Fitting a Minibinder to an Acinetobacter DUF4426 Protein

An exposed strand edge needs hydrogen-bond partners, a hydrophobic patch needs covering, and acidic side chains need water or a compensating partner. One site on a DUF4426 domain-containing protein from Acinetobacter posed all three problems to a 65-residue minibinder.

Target sequence: MAQFVSDSLEGLSNLPTNSHAGMVMTHRCAITFAVAATLVAGDKLVLGKLPVGYTVQDVRADSDGITGLSVNVVQASSLDGDATKLTLAAGLSLATEGGDIQGTLTKAAARFKGENTMQYLVAEVAVGGSVTAGKEIGITFDYRYRQVTY

Starting binder sequence: HVEFLLLEYRREGDRVLYRFRIVKGGTRYNALVKLPASGGEAADMRAFRALLRERFAAPFTVRRN

Predicted starting complex, target first:
């Protein structure tokens, strides 16, 4: 299992926050594959960290087109195999070049009320593909602060 | 030609963590893999190079930082 980290902030930085409770933030996390690579199911494209108390409202993508590639966009408590995961959008295809690829938010994601801890935002490879050098993908999150409750 | 910069090598029980940067020209990105531990550091480095040959279709060098 391999982890590829986003171009901006190396995928290990928190997404931006704001001082106004409830305002929806939008952030694009991108990975440019400088070198041709083989992606296989179970690989993780690490996009960033969802700050404590934030919930994802929407998931969108843009892709240079990586034939065969689809991902499950999740949030996870860790990058290890024993992580607690919440699927935000399943089966998001990155195979066709395009700028307006819409994810379908899962019911569990829509009902999520926030966590007491930071969550990793990850695109897990569902169906693999061969990436030619220079190809880029982006995953855009709409997210907002929701009060963390019991 | 691709350069892999090994940023971190760490044994974690029966697993080995390799954190590295993939560099070609002026562009780069990072990756991390965990592989089963081998019989020692030399064997671990051979396993890492084998993974790089499998996953990346380019001639390469590996450097440690």
């Amino acid at each position: 299992m391999a982890q590829f980290v986003s171009d901006s902030l190396e995928g290990l930085s928190n997404l931006p926050t704001n001082s106004h409770a409830g305002m929806v933030m939008t952030h694009r996390c991108a990975i440019t594959f400088a070198v041709a690579a083989t992606l296989v199911a179970g690989d993780k494209l690490v996009l960033g960290k969802l700050p404590v108390g934030y919930t994802v409202q929407d998931v969108r993508a843009d892709s240079d087109g990586i034939t065969g590639l689809s991902v499950n966009v999740v949030q996870a408590s860790s990058l290890d195999g024993d992580a607690t995961k919440l699927t935000l959008a399943a089966g998001l295809s990155l195979a066709t070049e395009g700028g307006d690829i819409q994810g379908t938010l899962t019911k569990a994601a829509a009902r999520f009320k926030g966590e007491n801890t930071m969550q990793y935002l990850v695109a897990e490879v569902a169906v693999g593909g061969s990436v030619t050098a220079g190809k880029e993908i982006g995953i855009t999150f709409d997210y907002r602060y929701r009060q963390v409750t019991y | 030609h691709v350069e892999f910069l090994l940023l971190e090598y760490r044994r974690e029980g029966d697993r080995v963590l390799y954190r590295f940067r993939i560099v070609k020209g002026g562009t780069r990105y990072n990756a991390l893999v965990k592989l089963p531990a081998s019989g020692g550091e030399a064997a671990d480095m051979r396993a890492f190079r084998a993974l790089l040959r499998e996953r990346f279709a380019a001639p390469f060098t590996v450097r440690r930082n």

All structures and binding effects described here were predicted by computation, and none was measured in a laboratory.

The binder's third strand paired with the backbone of target Q3 and V5, while its first two strands, its helix and the following loop met the surrounding surface. Each variant was compared with the baseline, the best design up to that point. Residues belong to the binder unless marked as the target's.

1. R55->D reversed the charge of a helix residue that formed a salt bridge with target D43 and hydrogen bonds with the backbone of target T38. The variant ranked far worse and could not be placed reliably on the target. Aspartate probably lacked arginine's reach, besides bringing negative charge toward an acidic site.

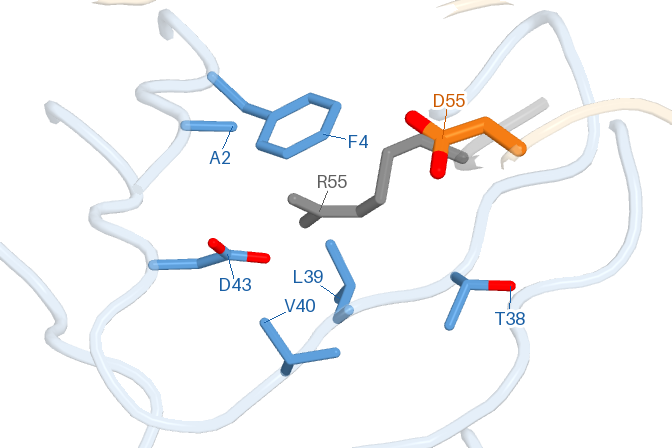
R55->D overlaid on the baseline pose near target T38, V40 and D43, with the old side chain in gray, the new one in orange and target residues in blue. Throughout, dashed lines are the polar contacts of just the one model drawn; the description keeps to bonds found in a majority of the models.

2. Y29->L/K34->L changed the third strand, where Y29 packed against target F4, F33, A34 and V35 and hydrogen-bonded to the backbone of the last, and K34 paired with target D80. The ranking hardly moved, and the baseline stayed. L29 met target F4, I31 and F33, while L34 only grazed target M1. Neither lost polar interaction seemed essential, although the mutations could have offset each other.

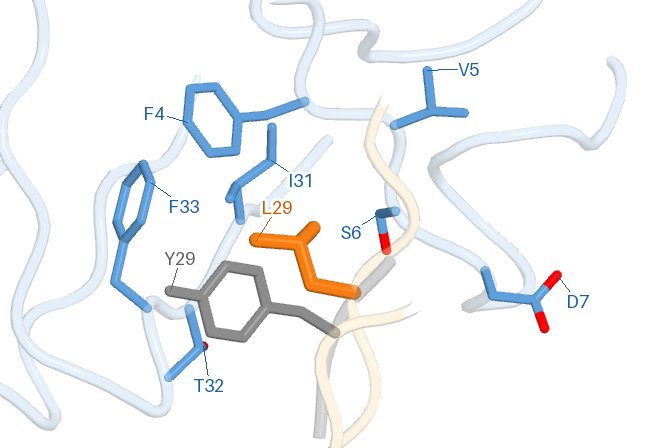
Y29->L beside target F4, I31 and F33.

3. R55->Y put an aromatic ring in place of the arginine that engaged target T38 and D43. By the model, binding became far less likely. No dependable pose emerged, suggesting that bulk and a hydroxyl group could not substitute for a positive charge.

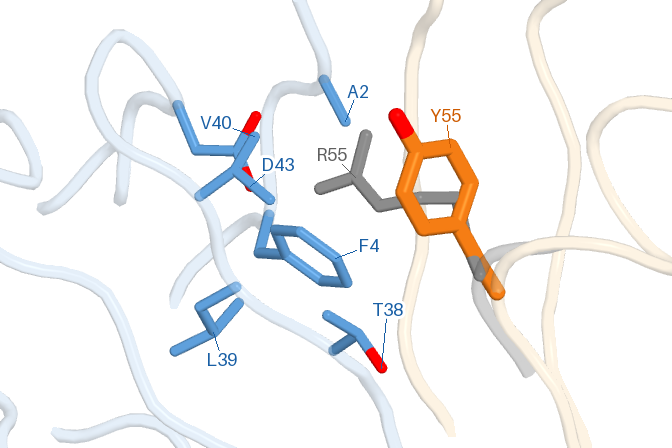
R55->Y overlaid on the baseline pose near target T38, V40 and D43.

4. I22->Y enlarged a second-strand residue that rested against target V35. This mutation was expected to hurt greatly. The binder's placement became uncertain, perhaps because tyrosine was too large and polar for a spot suited to a compact hydrocarbon.

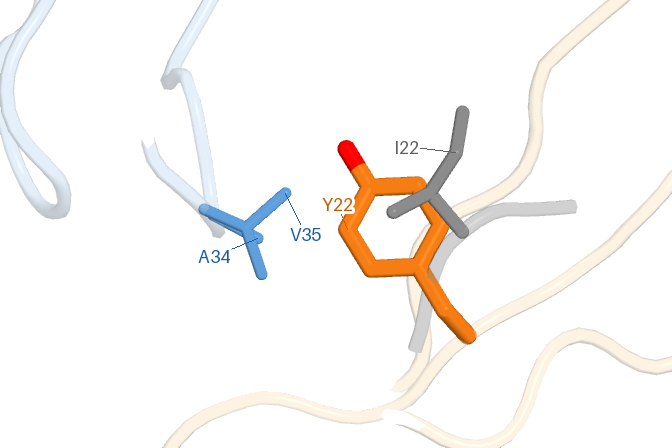
I22->Y beside target A34 and V35.

5. K24->M removed the charge from another second-strand residue that packed on target V35. The variant ranked worse. With no reliable pose, contacts could not explain the result, but a long nonpolar side chain apparently offered no advantage here.

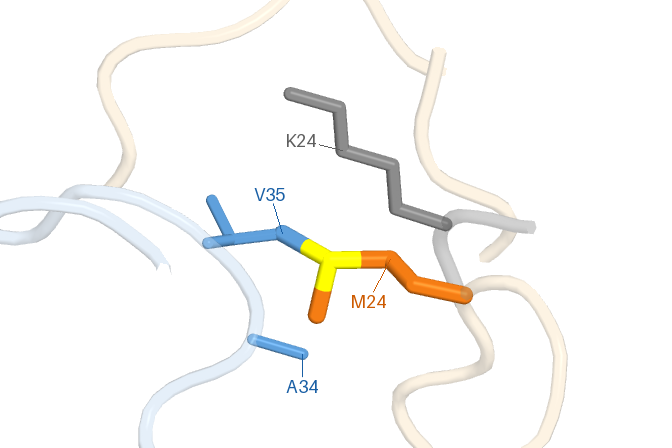
K24->M beside target A34 and V35.

6. A57->P altered the loop after the helix, where alanine only brushed target A36. The variant ranked better and became the baseline. Proline packed against target A36, and its ring may also have steadied the loop by restricting backbone rotation.

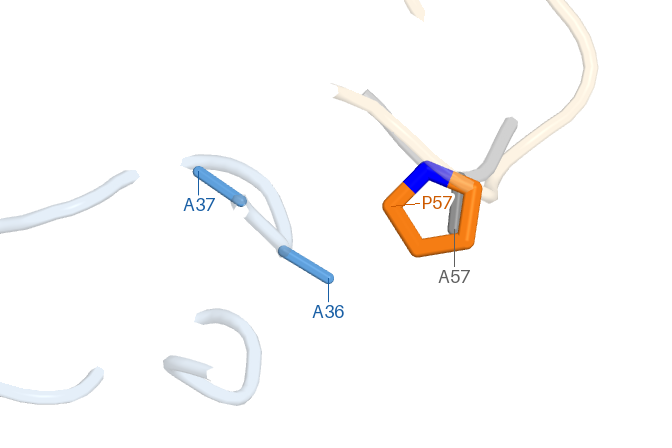
A57->P beside target A36 and A37.

7. V2->F/R28->K replaced a first-strand valine touching target V35 and a third-strand arginine salt-bridged to target D7. Together the mutations were expected to hurt. F2 still packed on target V35, but K28 scarcely reached target D7. Either the added bulk or the lost salt bridge could have been responsible.

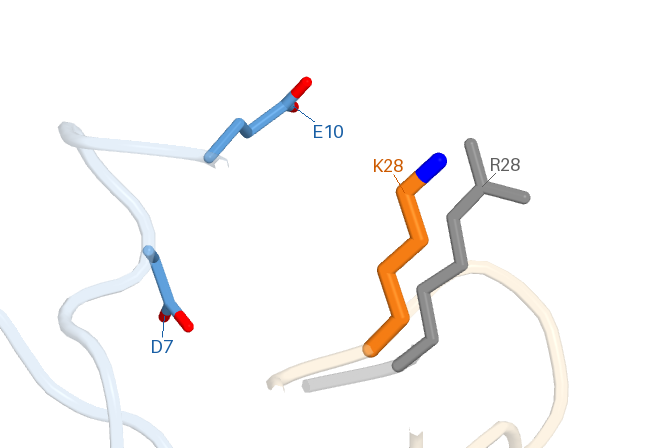
R28->K near target D7 and E10.

8. V33->F enlarged a third-strand side chain lying against target A2. Predicted binding was essentially unchanged, and the mutation was not kept. The new ring retained that contact, K34 gained a backbone hydrogen bond with target M1, and R55 gained packing on target T38. The contacts did not explain why these additions brought no benefit.

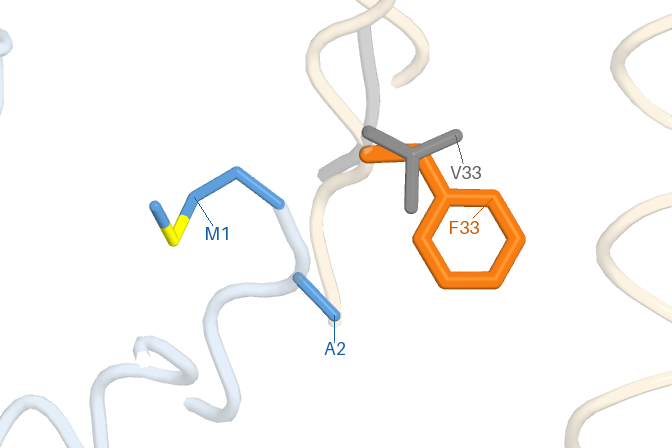
V33->F beside target M1 and A2.

9. R55->M substituted a long, neutral side chain for the arginine, which now touched target V40 as well as target T38 and D43. The variant ranked far worse. It had no trustworthy pose, which suggested that length and flexibility were insufficient without the charged guanidinium tip.

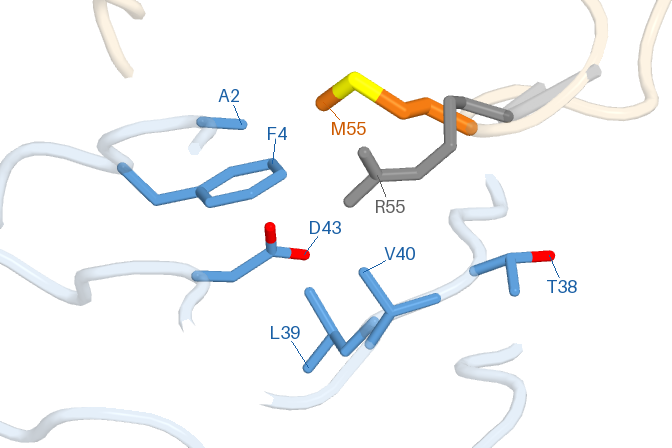
R55->M near target T38, V40 and D43.

10. R21->K shortened a second-strand residue that formed a salt bridge with target D7. The model judged this variant less likely to bind. K21 made no lasting target contact, and F56 lost its packing on target V35. Since the charge was conserved, arginine's reach or hydrogen-bonding geometry probably mattered.

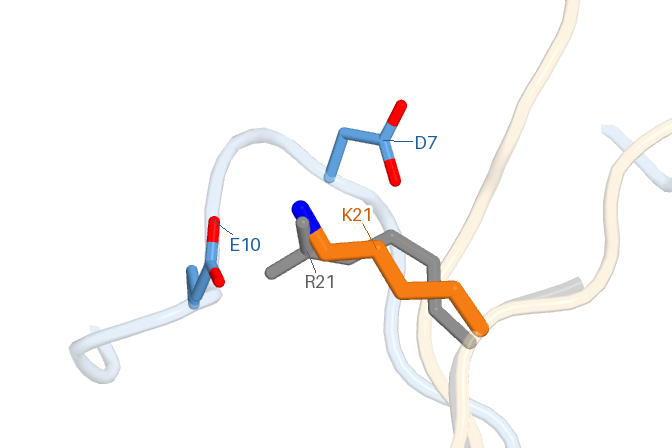
R21->K near target D7 and E10.

11. Y29->M replaced the ring that, in this baseline, lay against target F4, S6, F33, A34 and V35. The mutation was expected to help and was carried forward. M29 packed on a smaller patch, target F4 and F33. A flexible, nonpolar side chain may have fitted these aromatic residues more comfortably than tyrosine did.

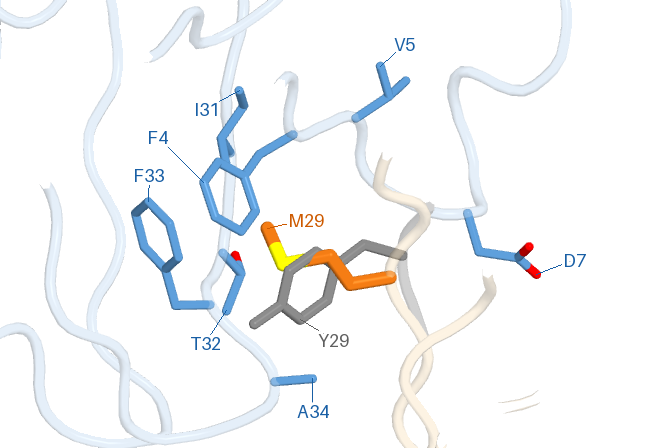
Y29->M beside target F4, F33 and A34.

12. I22->Q introduced an amide where isoleucine packed on target V35. It ranked worse than the new baseline. Q22 kept the contact, but K24 lost its own with the same valine. As with tyrosine, a longer, more polar side chain seemed poorly matched to this hydrophobic spot.

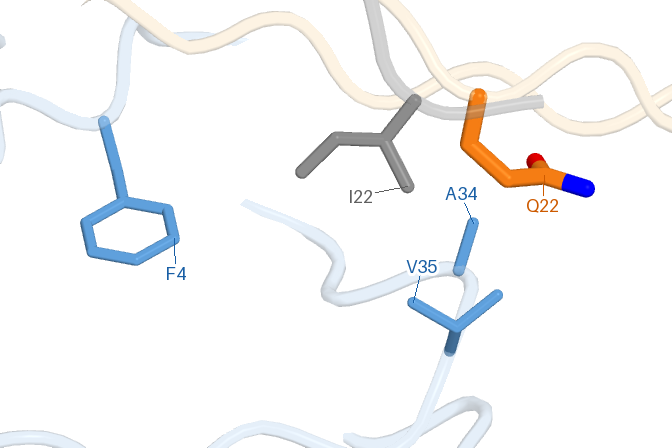
I22->Q near target F4, A34 and V35.

13. R28->K was made alone, in a baseline where the arginine only skimmed target D7 and A34. The ranking stayed about level, and arginine was retained. K28 kept just a light touch on target A34. This cast some suspicion on V2->F in variant 7, although there R28 had also had a salt bridge to lose.

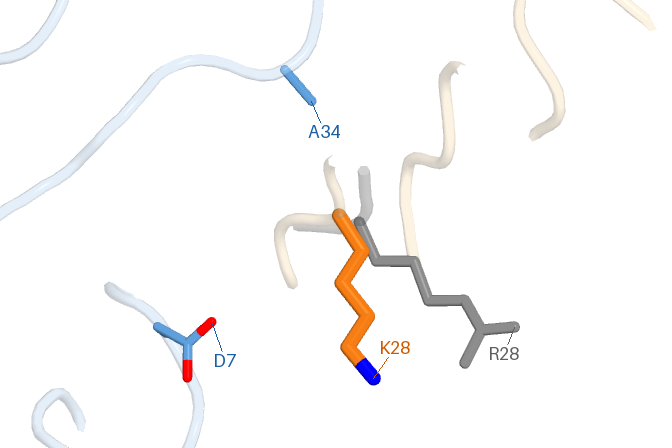
R28->K near target D7 and A34.

14. T27->I placed a larger, nonpolar residue at a third-strand position touching target A34. It was expected neither to help nor to hurt, and the baseline stood. I27 reached target T32 as well as A34, but extra packing here was apparently worth little.

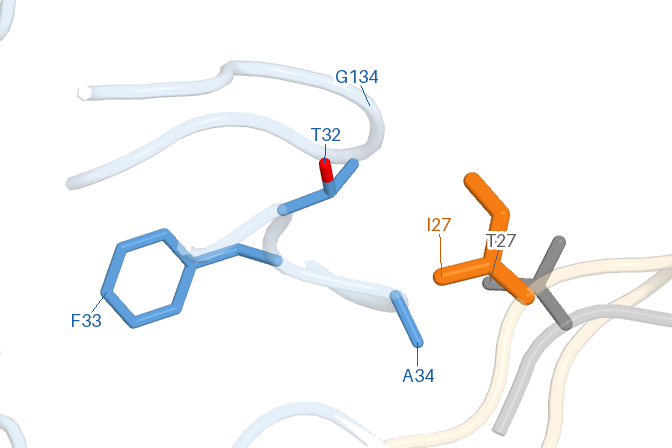
T27->I beside target T32, F33 and A34.

15. M29->N/P57->F replaced the methionine on target F4 and F33 and the proline on target A36. The pair ranked far worse. N29 hydrogen-bonded to the backbone of target T32 and A34 and packed on target F33 and A34, while F57 lay along target A36 to T38 and made a backbone hydrogen bond with target A36. However, neither N29 nor A31 packed on target F4. Uncovering that ring, loosening the loop, or both may have outweighed the new bonds.

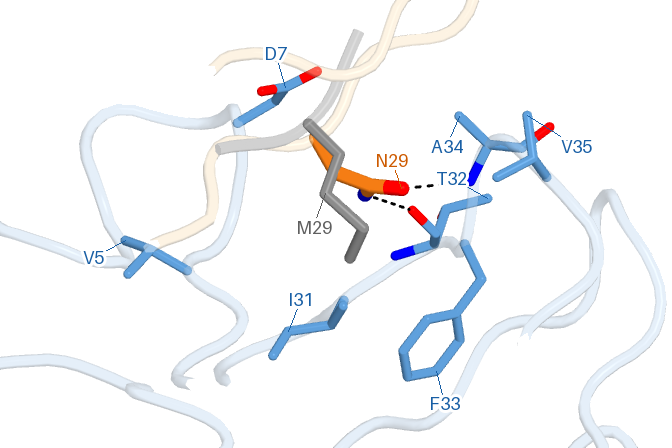
M29->N beside target T32, F33 and A34.

16. K24->A/T27->G trimmed side chains that packed on target V35 and A34, respectively. By the model, this variant was far more likely to bind, and it became the baseline. A24 only grazed target A34 and V35, and G27 barely met target A34, so direct contacts did not explain the gain. Smaller residues may have let the strands settle against the target, but neither mutation was tested alone.

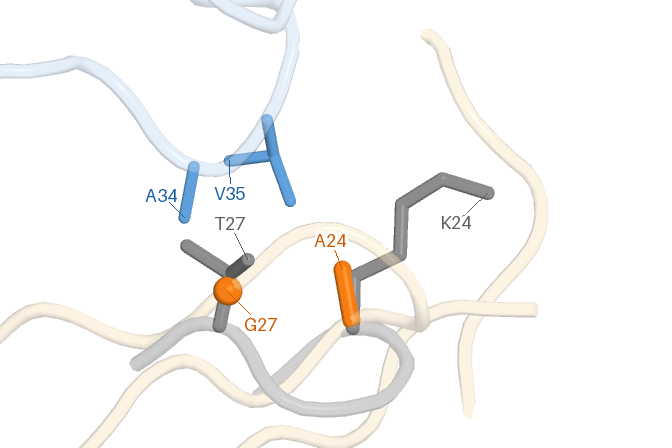
K24->A/T27->G near target A34 and V35.

17. V33->W/R55->V changed the valine on target A2 and the arginine engaging target T38, V40 and D43. The combination was expected to hurt severely. W33 still met target A2, but V55 kept only the bond between its backbone and that of target T38. Packing was also lost between R28 and target D7 and between A31 and target F4. Earlier variants made arginine's removal the likelier cause.

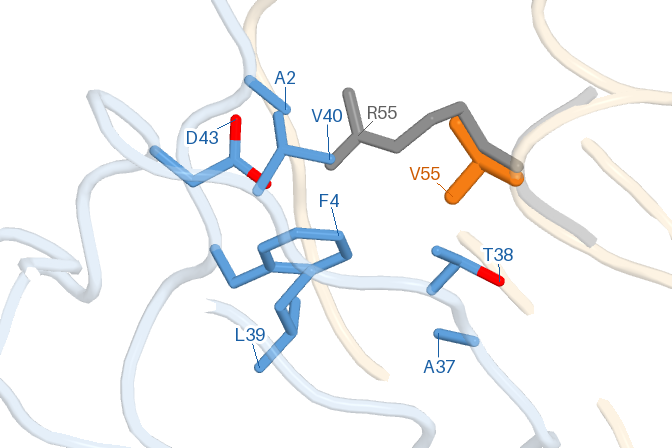
R55->V near target T38, V40 and D43.

18. R11->V/R28->P replaced a first-strand arginine with no persistent target contact and the arginine now packed against target D7. Binding was predicted to be less likely. V11 likewise made no stable contact, P28 hardly touched target D7, and A24 gained packing on target A34. Proline, which lacks a backbone NH, may have disturbed the third strand, though an effect of V11 could not be excluded.

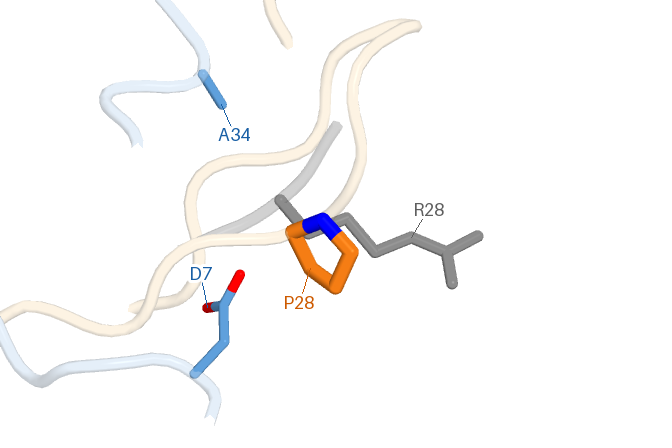
R28->P near target D7 and A34.

19. L32->F/R55->H changed a third-strand leucine that packed on target Q3 and paired with its backbone, along with the arginine at target T38, V40 and D43. The variant ranked far worse. F32 kept leucine's contacts and added target V5 and L79, while R28 lost its packing on target D7. H55 touched target A2, kept the backbone pairing with target T38 and hydrogen-bonded to target D43. That last bond was probably a poor replacement for the salt bridge, although F32 may have shared the blame.

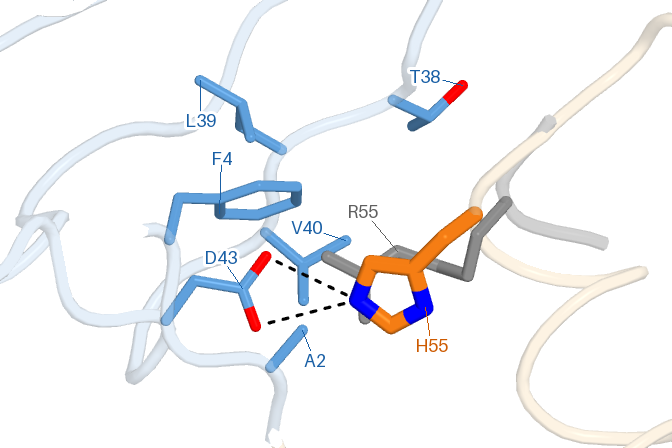
R55->H near target A2, T38 and D43.

The best design was variant 16, which carried K24->A/T27->G/Y29->M/A57->P. It ranked far better than the start, and its interface was predicted with confidence.

Final binder sequence: HVEFLLLEYRREGDRVLYRFRIVAGGGRMNALVKLPASGGEAADMRAFRALLRERFPAPFTVRRN

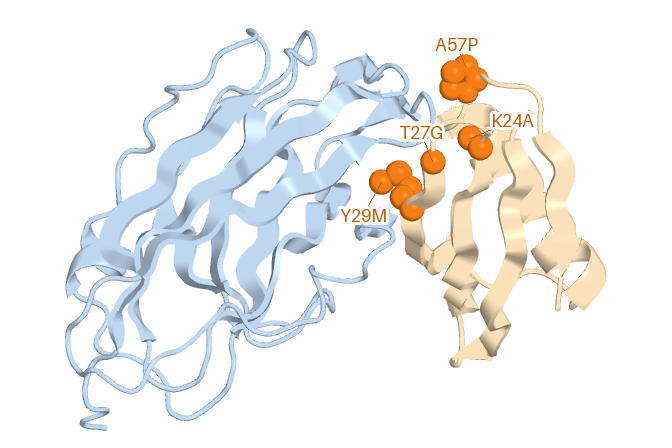
The final complex, with the target in pale blue, the binder in pale orange and the side chains that differ from the start as orange spheres.

For this target, the predictions favored a paired strand flanked by arginines and well-fitted nonpolar groups. N30 and L32 supplied the backbone hydrogen bonds to target V5 and Q3. R55 was the clearest side-chain preference: it paired with target D43, and every variant lacking it ranked far worse. R21 reached target D7 where lysine did not, whereas the salt bridge from K34 to target D80 appeared more dispensable.

On the hydrophobic patch, the predictions favored flexible methionine at position 29 against target F4 and F33, isoleucine at 22 against target V35, and proline at 57 against target A36, with V2, A31 and F56 completing the cover. Positions 24 and 27 did best when made small together. The model disfavored longer, more polar residues at 22 and methionine at 24. Less certainly, because they came with other mutations, it also disfavored phenylalanine at 2 or 57, proline at 28 and asparagine at 29. Added bulk at 27 or 33 made extra contacts without improving predicted binding.